User: A glycine within a helix, with no side chain to cover its backbone, marks this site on a DUF1488 domain-containing protein from an unclassified Variovorax.

The target sequence is: MTSDAIYCFDRASVLFSIYPDGLTGRRVIAEISEDALRDLFGATGGGDSLVQACREHFGVIEQTALHHHRRDPTRPVALVTDDFSVSAVVSEA

The starting nanobody is: QVQLQESGGGLVQPGGSLRLSCAASGRIDDDYVVSWFRQAPGKEREFVAVAFWREGLKFYADSVQGRFTVSRDDAKNTVYLQMNSLKPEDTAVYYCAINRSSFSSYEYYYWGQGTQVTVSA

Predicted starting complex, target first:
Amino acid sequence: MTSDAIYCFDRASVLFSIYPDGLTGRRVIAEISEDALRDLFGATGGGDSLVQACREHFGVIEQTALHHHRRDPTRPVALVTDDFSVSAVVSEA
Amino acid sequence: QVQLQESGGGLVQPGGSLRLSCAASGRIDDDYVVSWFRQAPGKEREFVAVAFWREGLKFYADSVQGRFTVSRDDAKNTVYLQMNSLKPEDTAVYYCAINRSSFSSYEYYYWGQGTQVTVSA
């Protein structure tokens, strides 16, 4: 559910849920740094703005988190700006 | 209400190529995300590919990575799935589905009716 995002001051991140096995499966908590939200997704203020940016771009944030989890399920998913580089993007024709 | 129609399926030999189309009846801009899924007989539907055009990122299932490519033609309001180096295990009905970019990728709102792809000698 896209409304589950929560700003965590101690981690300087927005926390959110992903469901690698579908919505009826296990829940994994992921995070995205406030810097990534400001750099890439239009956040302009404090916690409320950070959560809103995460919600408005949740599709791509979720898929990036799922990609990281599936490549290494034993590591926590903590997304930073560099995790959204073009290295995973197919060349545009 | 958006409706989706897949086309471009057919019978192809292993190693061959096909391009699937997903045409939408309503306008699709960068705030919408079109994903591709497939379902083989007796199996669960599985994710194939998605592109986030505004952000410039694309994601593929491991089984198709490097062989399939998503693209779009904005003038025709159509998303394509280019399928190269096809294998018998790619045989399935292929579906496109649409959601808003702000929603979870598991909460698709509209589905097409599917197009059959059969890969056999």

How do they meet?

Reply: That glycine, target G59, forms a backbone hydrogen bond with binder S101 in CDR3, numbering each chain sequentially. Binder S104 and S105 hydrogen-bond to target E62, while CDR2 lies against target V60, Q63 and their neighbors. All structures and binding changes here come from a computational assessment of predicted interfaces, not from measurement.

User: What does the binder mutation S102F do?

Reply: It is predicted to impair binding. Binder S102 rests against target E56, and with phenylalanine there is no reliable model of the complex. A bulky ring may fit poorly beside that acidic residue.

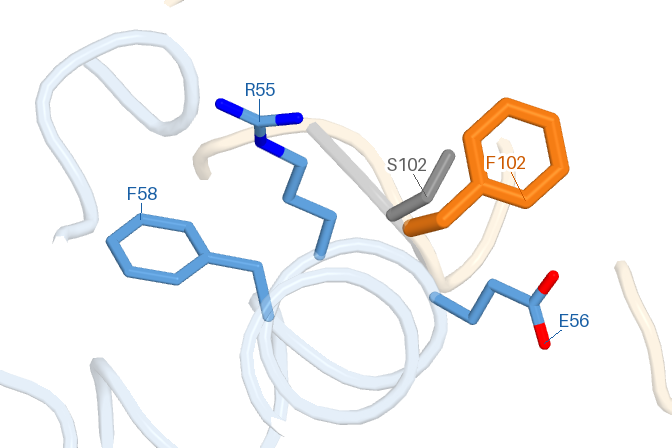
Binder S102F is shown with the old side chain in gray, the new one in orange, and target R55, E56 and F58 in blue. Each close-up shows one of several predicted models, with close polar atoms joined by dashes; the discussion ignores those that don't recur across predictions.

User: And E55L?

Reply: This variant scores above the start and becomes the running best. The glutamate hydrogen-bonds to target H57 and touches V60; leucine gives up that bond but reaches target F41 and F84 as well. This hydrophobic patch probably prefers an uncharged partner. Binder S101 and S102 also gain hydrogen bonds to the target backbone, while binder L57 loses target V60.

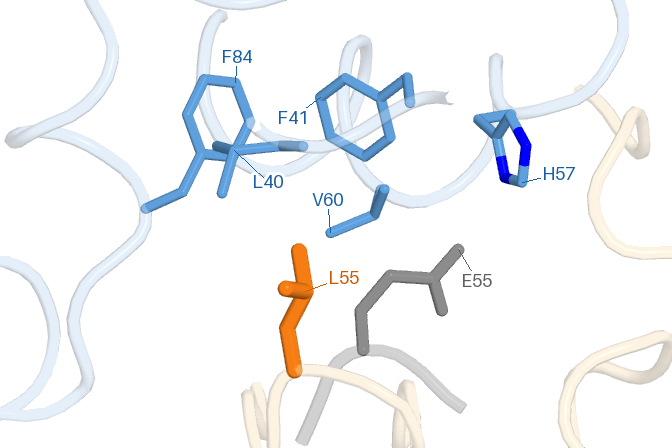
Binder E55L appears with target F41, H57, V60 and F84.

User: With E55L in place, how does F59W fare?

Reply: The predicted effect is strongly negative. Binder F59 nestles among target Q63, T64, H67 and V89, whereas the tryptophan variant cannot be placed with confidence. The larger ring system may not fit.

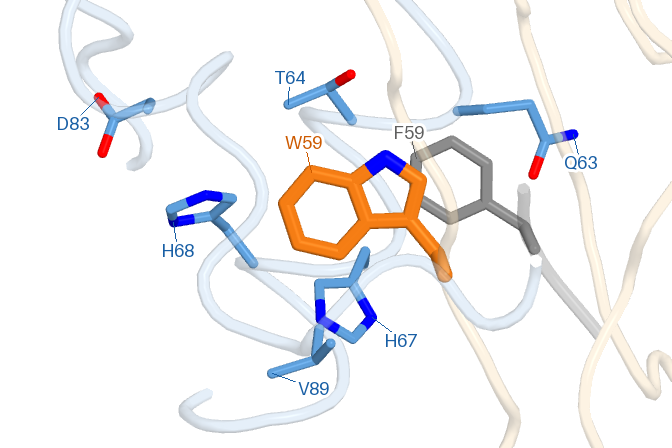
Binder F59W is drawn beside target Q63, T64, H67 and V89.

User: What about G56F/L57V?

Reply: It scores far below the running best. Binder G56 only grazes target V86, and binder L57 lies across target F84, S85, V86 and V89. The variant's binding position is uncertain. Lost glycine flexibility or a shorter reach at 57 could be responsible, but the pair cannot separate them.

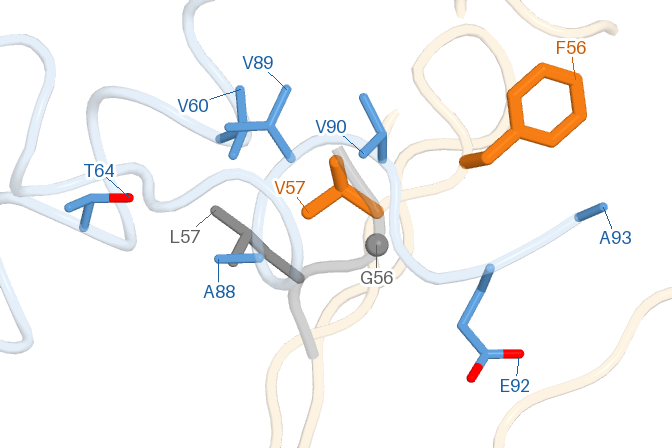
Binder G56F/L57V is shown with target V60, T64, V89 and V90.

User: What does S102F do now that position 55 is leucine?

Reply: It is far inferior by the score. Here the serine both touches target E56 and bonds to it backbone to backbone. Phenylalanine again leaves no dependable pose, suggesting that this close approach needs a small residue.

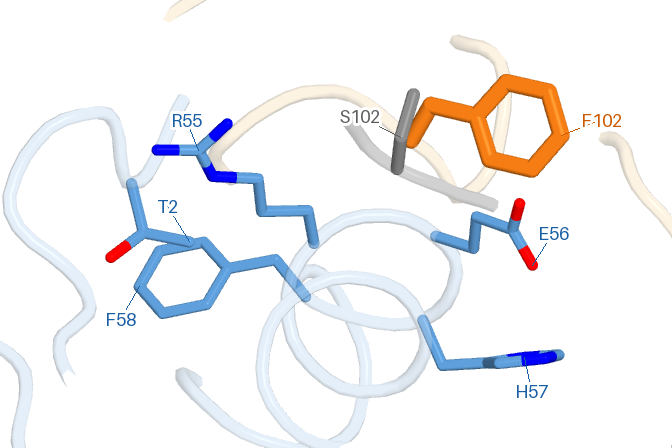
Binder S102F appears near target T2, R55, E56 and F58.

User: How about Y106K?

Reply: The mutation is predicted to impair binding severely. Binder Y106 leans on target Y19, G22 and L23 and hydrogen-bonds to the Y19 backbone. Lysine yields no trustworthy arrangement; a flexible, charged chain is probably a poor substitute for a flat ring against this loop.

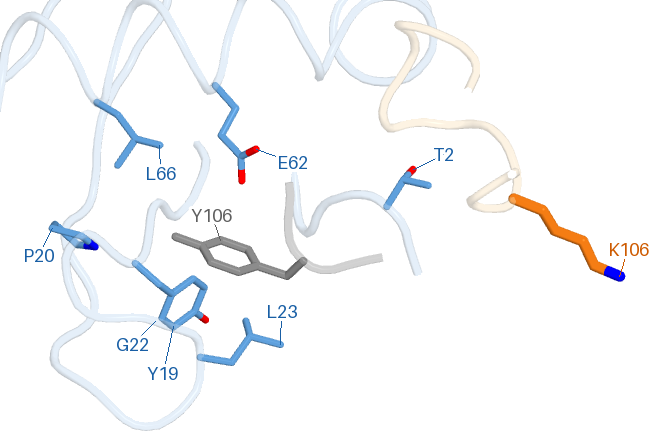
Binder Y106K is laid onto the earlier design's pose, beside target Y19, G22 and L23.

User: And F103M?

Reply: It scores about level with the running best and is not kept. Either side chain merely brushes target G59, so the contacts scarcely change.

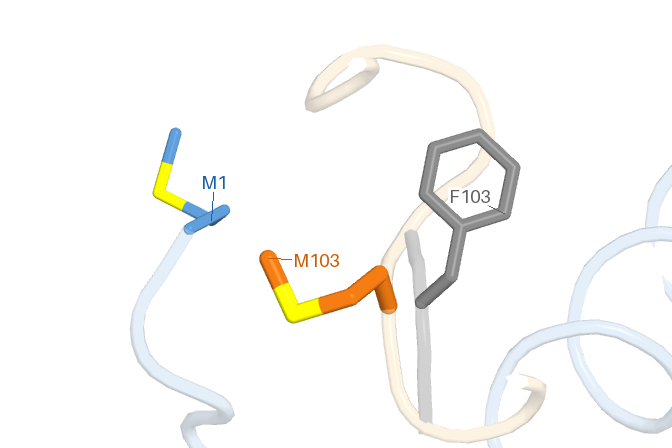
Binder F103M is drawn with target M1.

User: What happens with L55Y/S101N?

Reply: The pair is predicted to improve binding, and both mutations carry forward. Binder Y55 keeps target F41 and V60 and loses F84, but now touches and hydrogen-bonds to target H57. Tyrosine plausibly combines leucine's hydrophobic surface with the polar bond that glutamate offers. Binder N101 retains the backbone bonds to target F58 and G59 but drops serine's bond to the E56 backbone. Neither mutation can be credited alone.

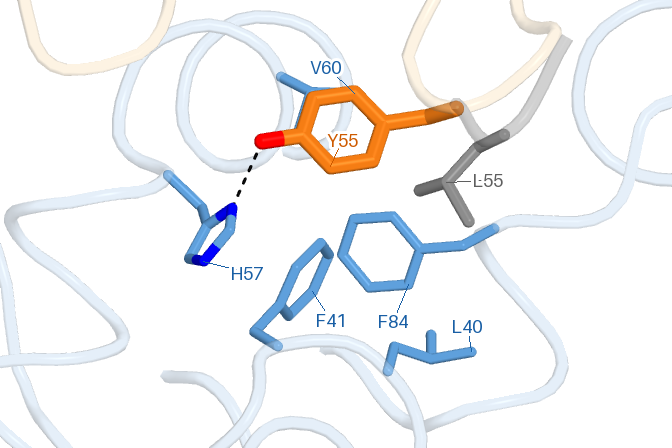
Binder L55Y is shown among target F41, H57, V60 and F84.

User: From there, what does Y55R/F103Y do?

Reply: It falls far below the running best in score. The pair removes the tyrosine seated against target F41, H57 and V60 and alters a residue that skims F58 and G59. No convincing complex emerges. Charge in the hydrophobic patch is a plausible cause, though F103Y may contribute.

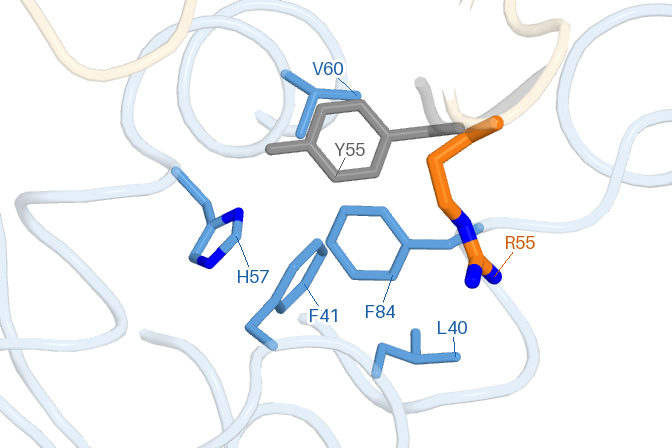
Binder Y55R is overlaid on the earlier design's pose, with target F41, H57, V60 and F84.

User: And R54K/Y55F?

Reply: The predicted effect is negative. Binder position 54 hardly reaches target H57 with either side chain. Binder F55 keeps target F41 and V60 but loses both the contact and the hydrogen bond with H57. That suggests the tyrosine hydroxyl matters, although it is not changed in isolation.

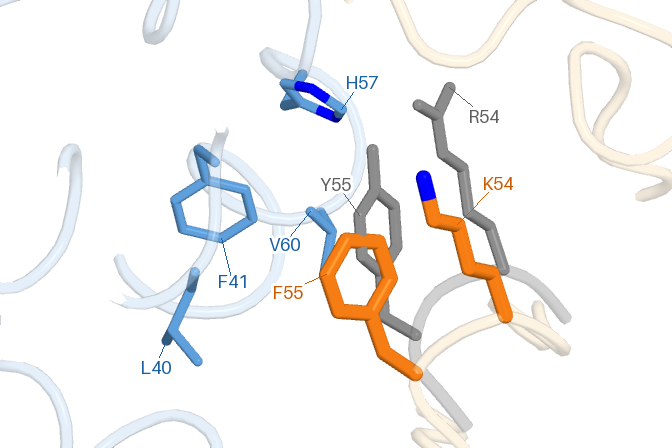
Binder R54K/Y55F appears with target L40, F41, H57 and V60.

User: What does L57V do by itself?

Reply: It is inferior by the score. Leucine spans target F84, S85, V86 and V89, while valine makes only glancing contact with V60 and V86. Both are hydrophobic, so reach seems to be what counts.

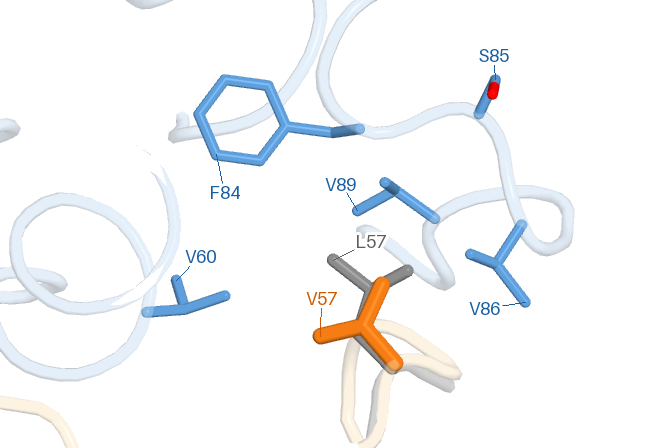
Binder L57V is drawn near target V60, F84, S85, V86 and V89.

User: How does V50A/F59L fare?

Reply: It is predicted to impair binding greatly. Binder position 50 loses its hold on target Q63, and binder L59 keeps Q63 but lets go of T64, H67 and V89. Binder L57 also loses target V86, and binder N101 its bond to target F58. New links, a salt bridge from binder D62 to target R71 and a hydrogen bond from binder E107 to the target M1 backbone, apparently cannot offset the thinner packing.

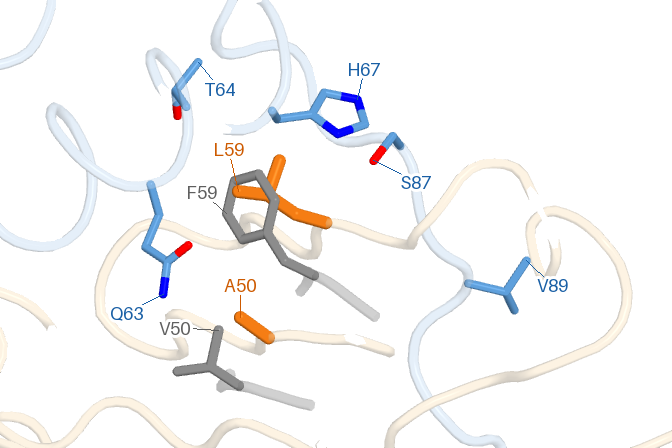
Binder V50A/F59L is shown with target Q63, T64, H67 and V89.

User: What about R54Y/S104I?

Reply: This variant scores below the running best. Binder Y54 finds no stable partner in place of arginine's faint touch on target H57. Binder I104 keeps target F58 and adds L23, but cannot make serine's hydrogen bond to E62. That loss may explain the result, even though binder N101 gains a bond to the target V60 backbone; R54Y's share is unknown.

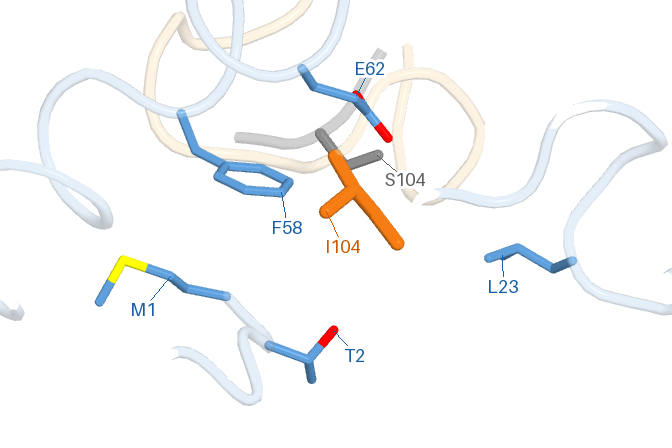
Binder S104I appears beside target L23, F58 and E62.

User: And F52L?

Reply: Its predicted effect is negative. Binder F52 covers target G59, V60 and Q63, and leucine misses G59. A flat ring probably suits the open surface over a glycine. Elsewhere, binder F47, K58 and D62 pick up target R70, E92 and R71 respectively, while binder L57 loses target V86.

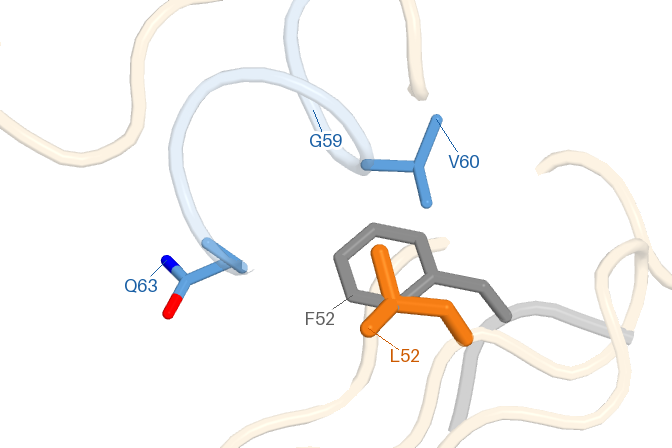
Binder F52L is drawn against target G59, V60 and Q63.

User: What about F52V?

Reply: It too is inferior to the running best by the score. Valine retains only target V60, and binder Y55 and L57 lose packing against target H57 and V86 respectively. Binder V33 now meets target G59 and Q63, and binder F47 meets target R70, but these seem not to replace the ring.

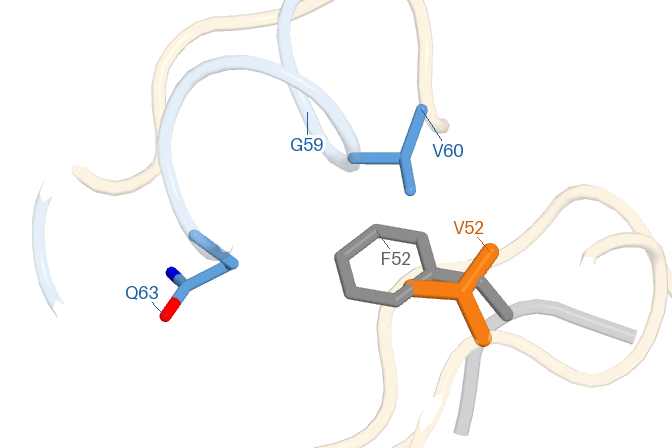
Binder F52V is shown with target G59, V60 and Q63.

User: What does F103M do alongside binder Y55 and N101?

Reply: It is predicted to improve binding greatly and becomes the running best. Methionine, like phenylalanine, only skims target F58 and G59, so the contacts do not explain the gain. The same mutation is neutral with binder L55 and S101, so its effect may depend on the surrounding sequence.

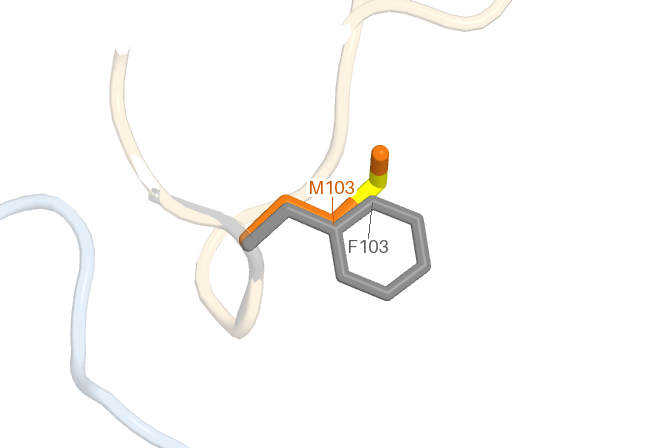
Binder F103M appears with no target residue close enough to be drawn.

User: Which design is best overall?

Reply: The one carrying E55Y/S101N/F103M relative to the start. It scores far above the starting nanobody, and its interface is predicted with confidence.

Its sequence is: QVQLQESGGGLVQPGGSLRLSCAASGRIDDDYVVSWFRQAPGKEREFVAVAFWRYGLKFYADSVQGRFTVSRDDAKNTVYLQMNSLKPEDTAVYYCAINRNSMSSYEYYYWGQGTQVTVSA

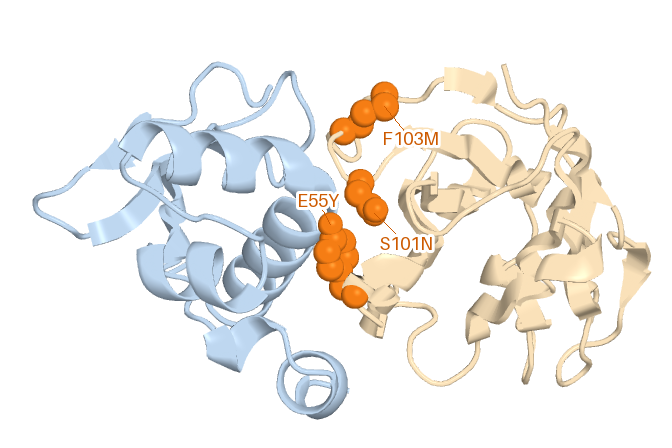
The whole final complex shows the target in pale blue and the binder in pale orange, with the E55Y/S101N/F103M side chains as orange spheres.

User: So what does this target want from a binder?

Reply: In CDR2, the predictions favor well-fitted hydrophobic side chains: binder F52 over target G59, binder V50 and F59 around target Q63, and binder L57 reaching target F84 and V86. At binder position 55 they favor an uncharged residue against target F41 and V60, with tyrosine also bonding to H57.

In CDR3, they favor close polar contact: backbone bonds from binder position 101 to target F58 and G59, a small residue at binder 102, and binder S104 and S105 bonding to target E62. Binder Y106 supplies a ring against target G22 and L23. Methionine is favored at binder 103 alongside Y55 and N101, for no evident structural reason.

The predictions argue against shrinking binder 52 or 57, enlarging 59 or 102, and putting lysine at 106. Less certainly, because the evidence comes from paired mutations, they disfavor smaller residues at binder 50 and 59, phenylalanine at 56, arginine at 55, and losing the hydroxyl at 55 or 104.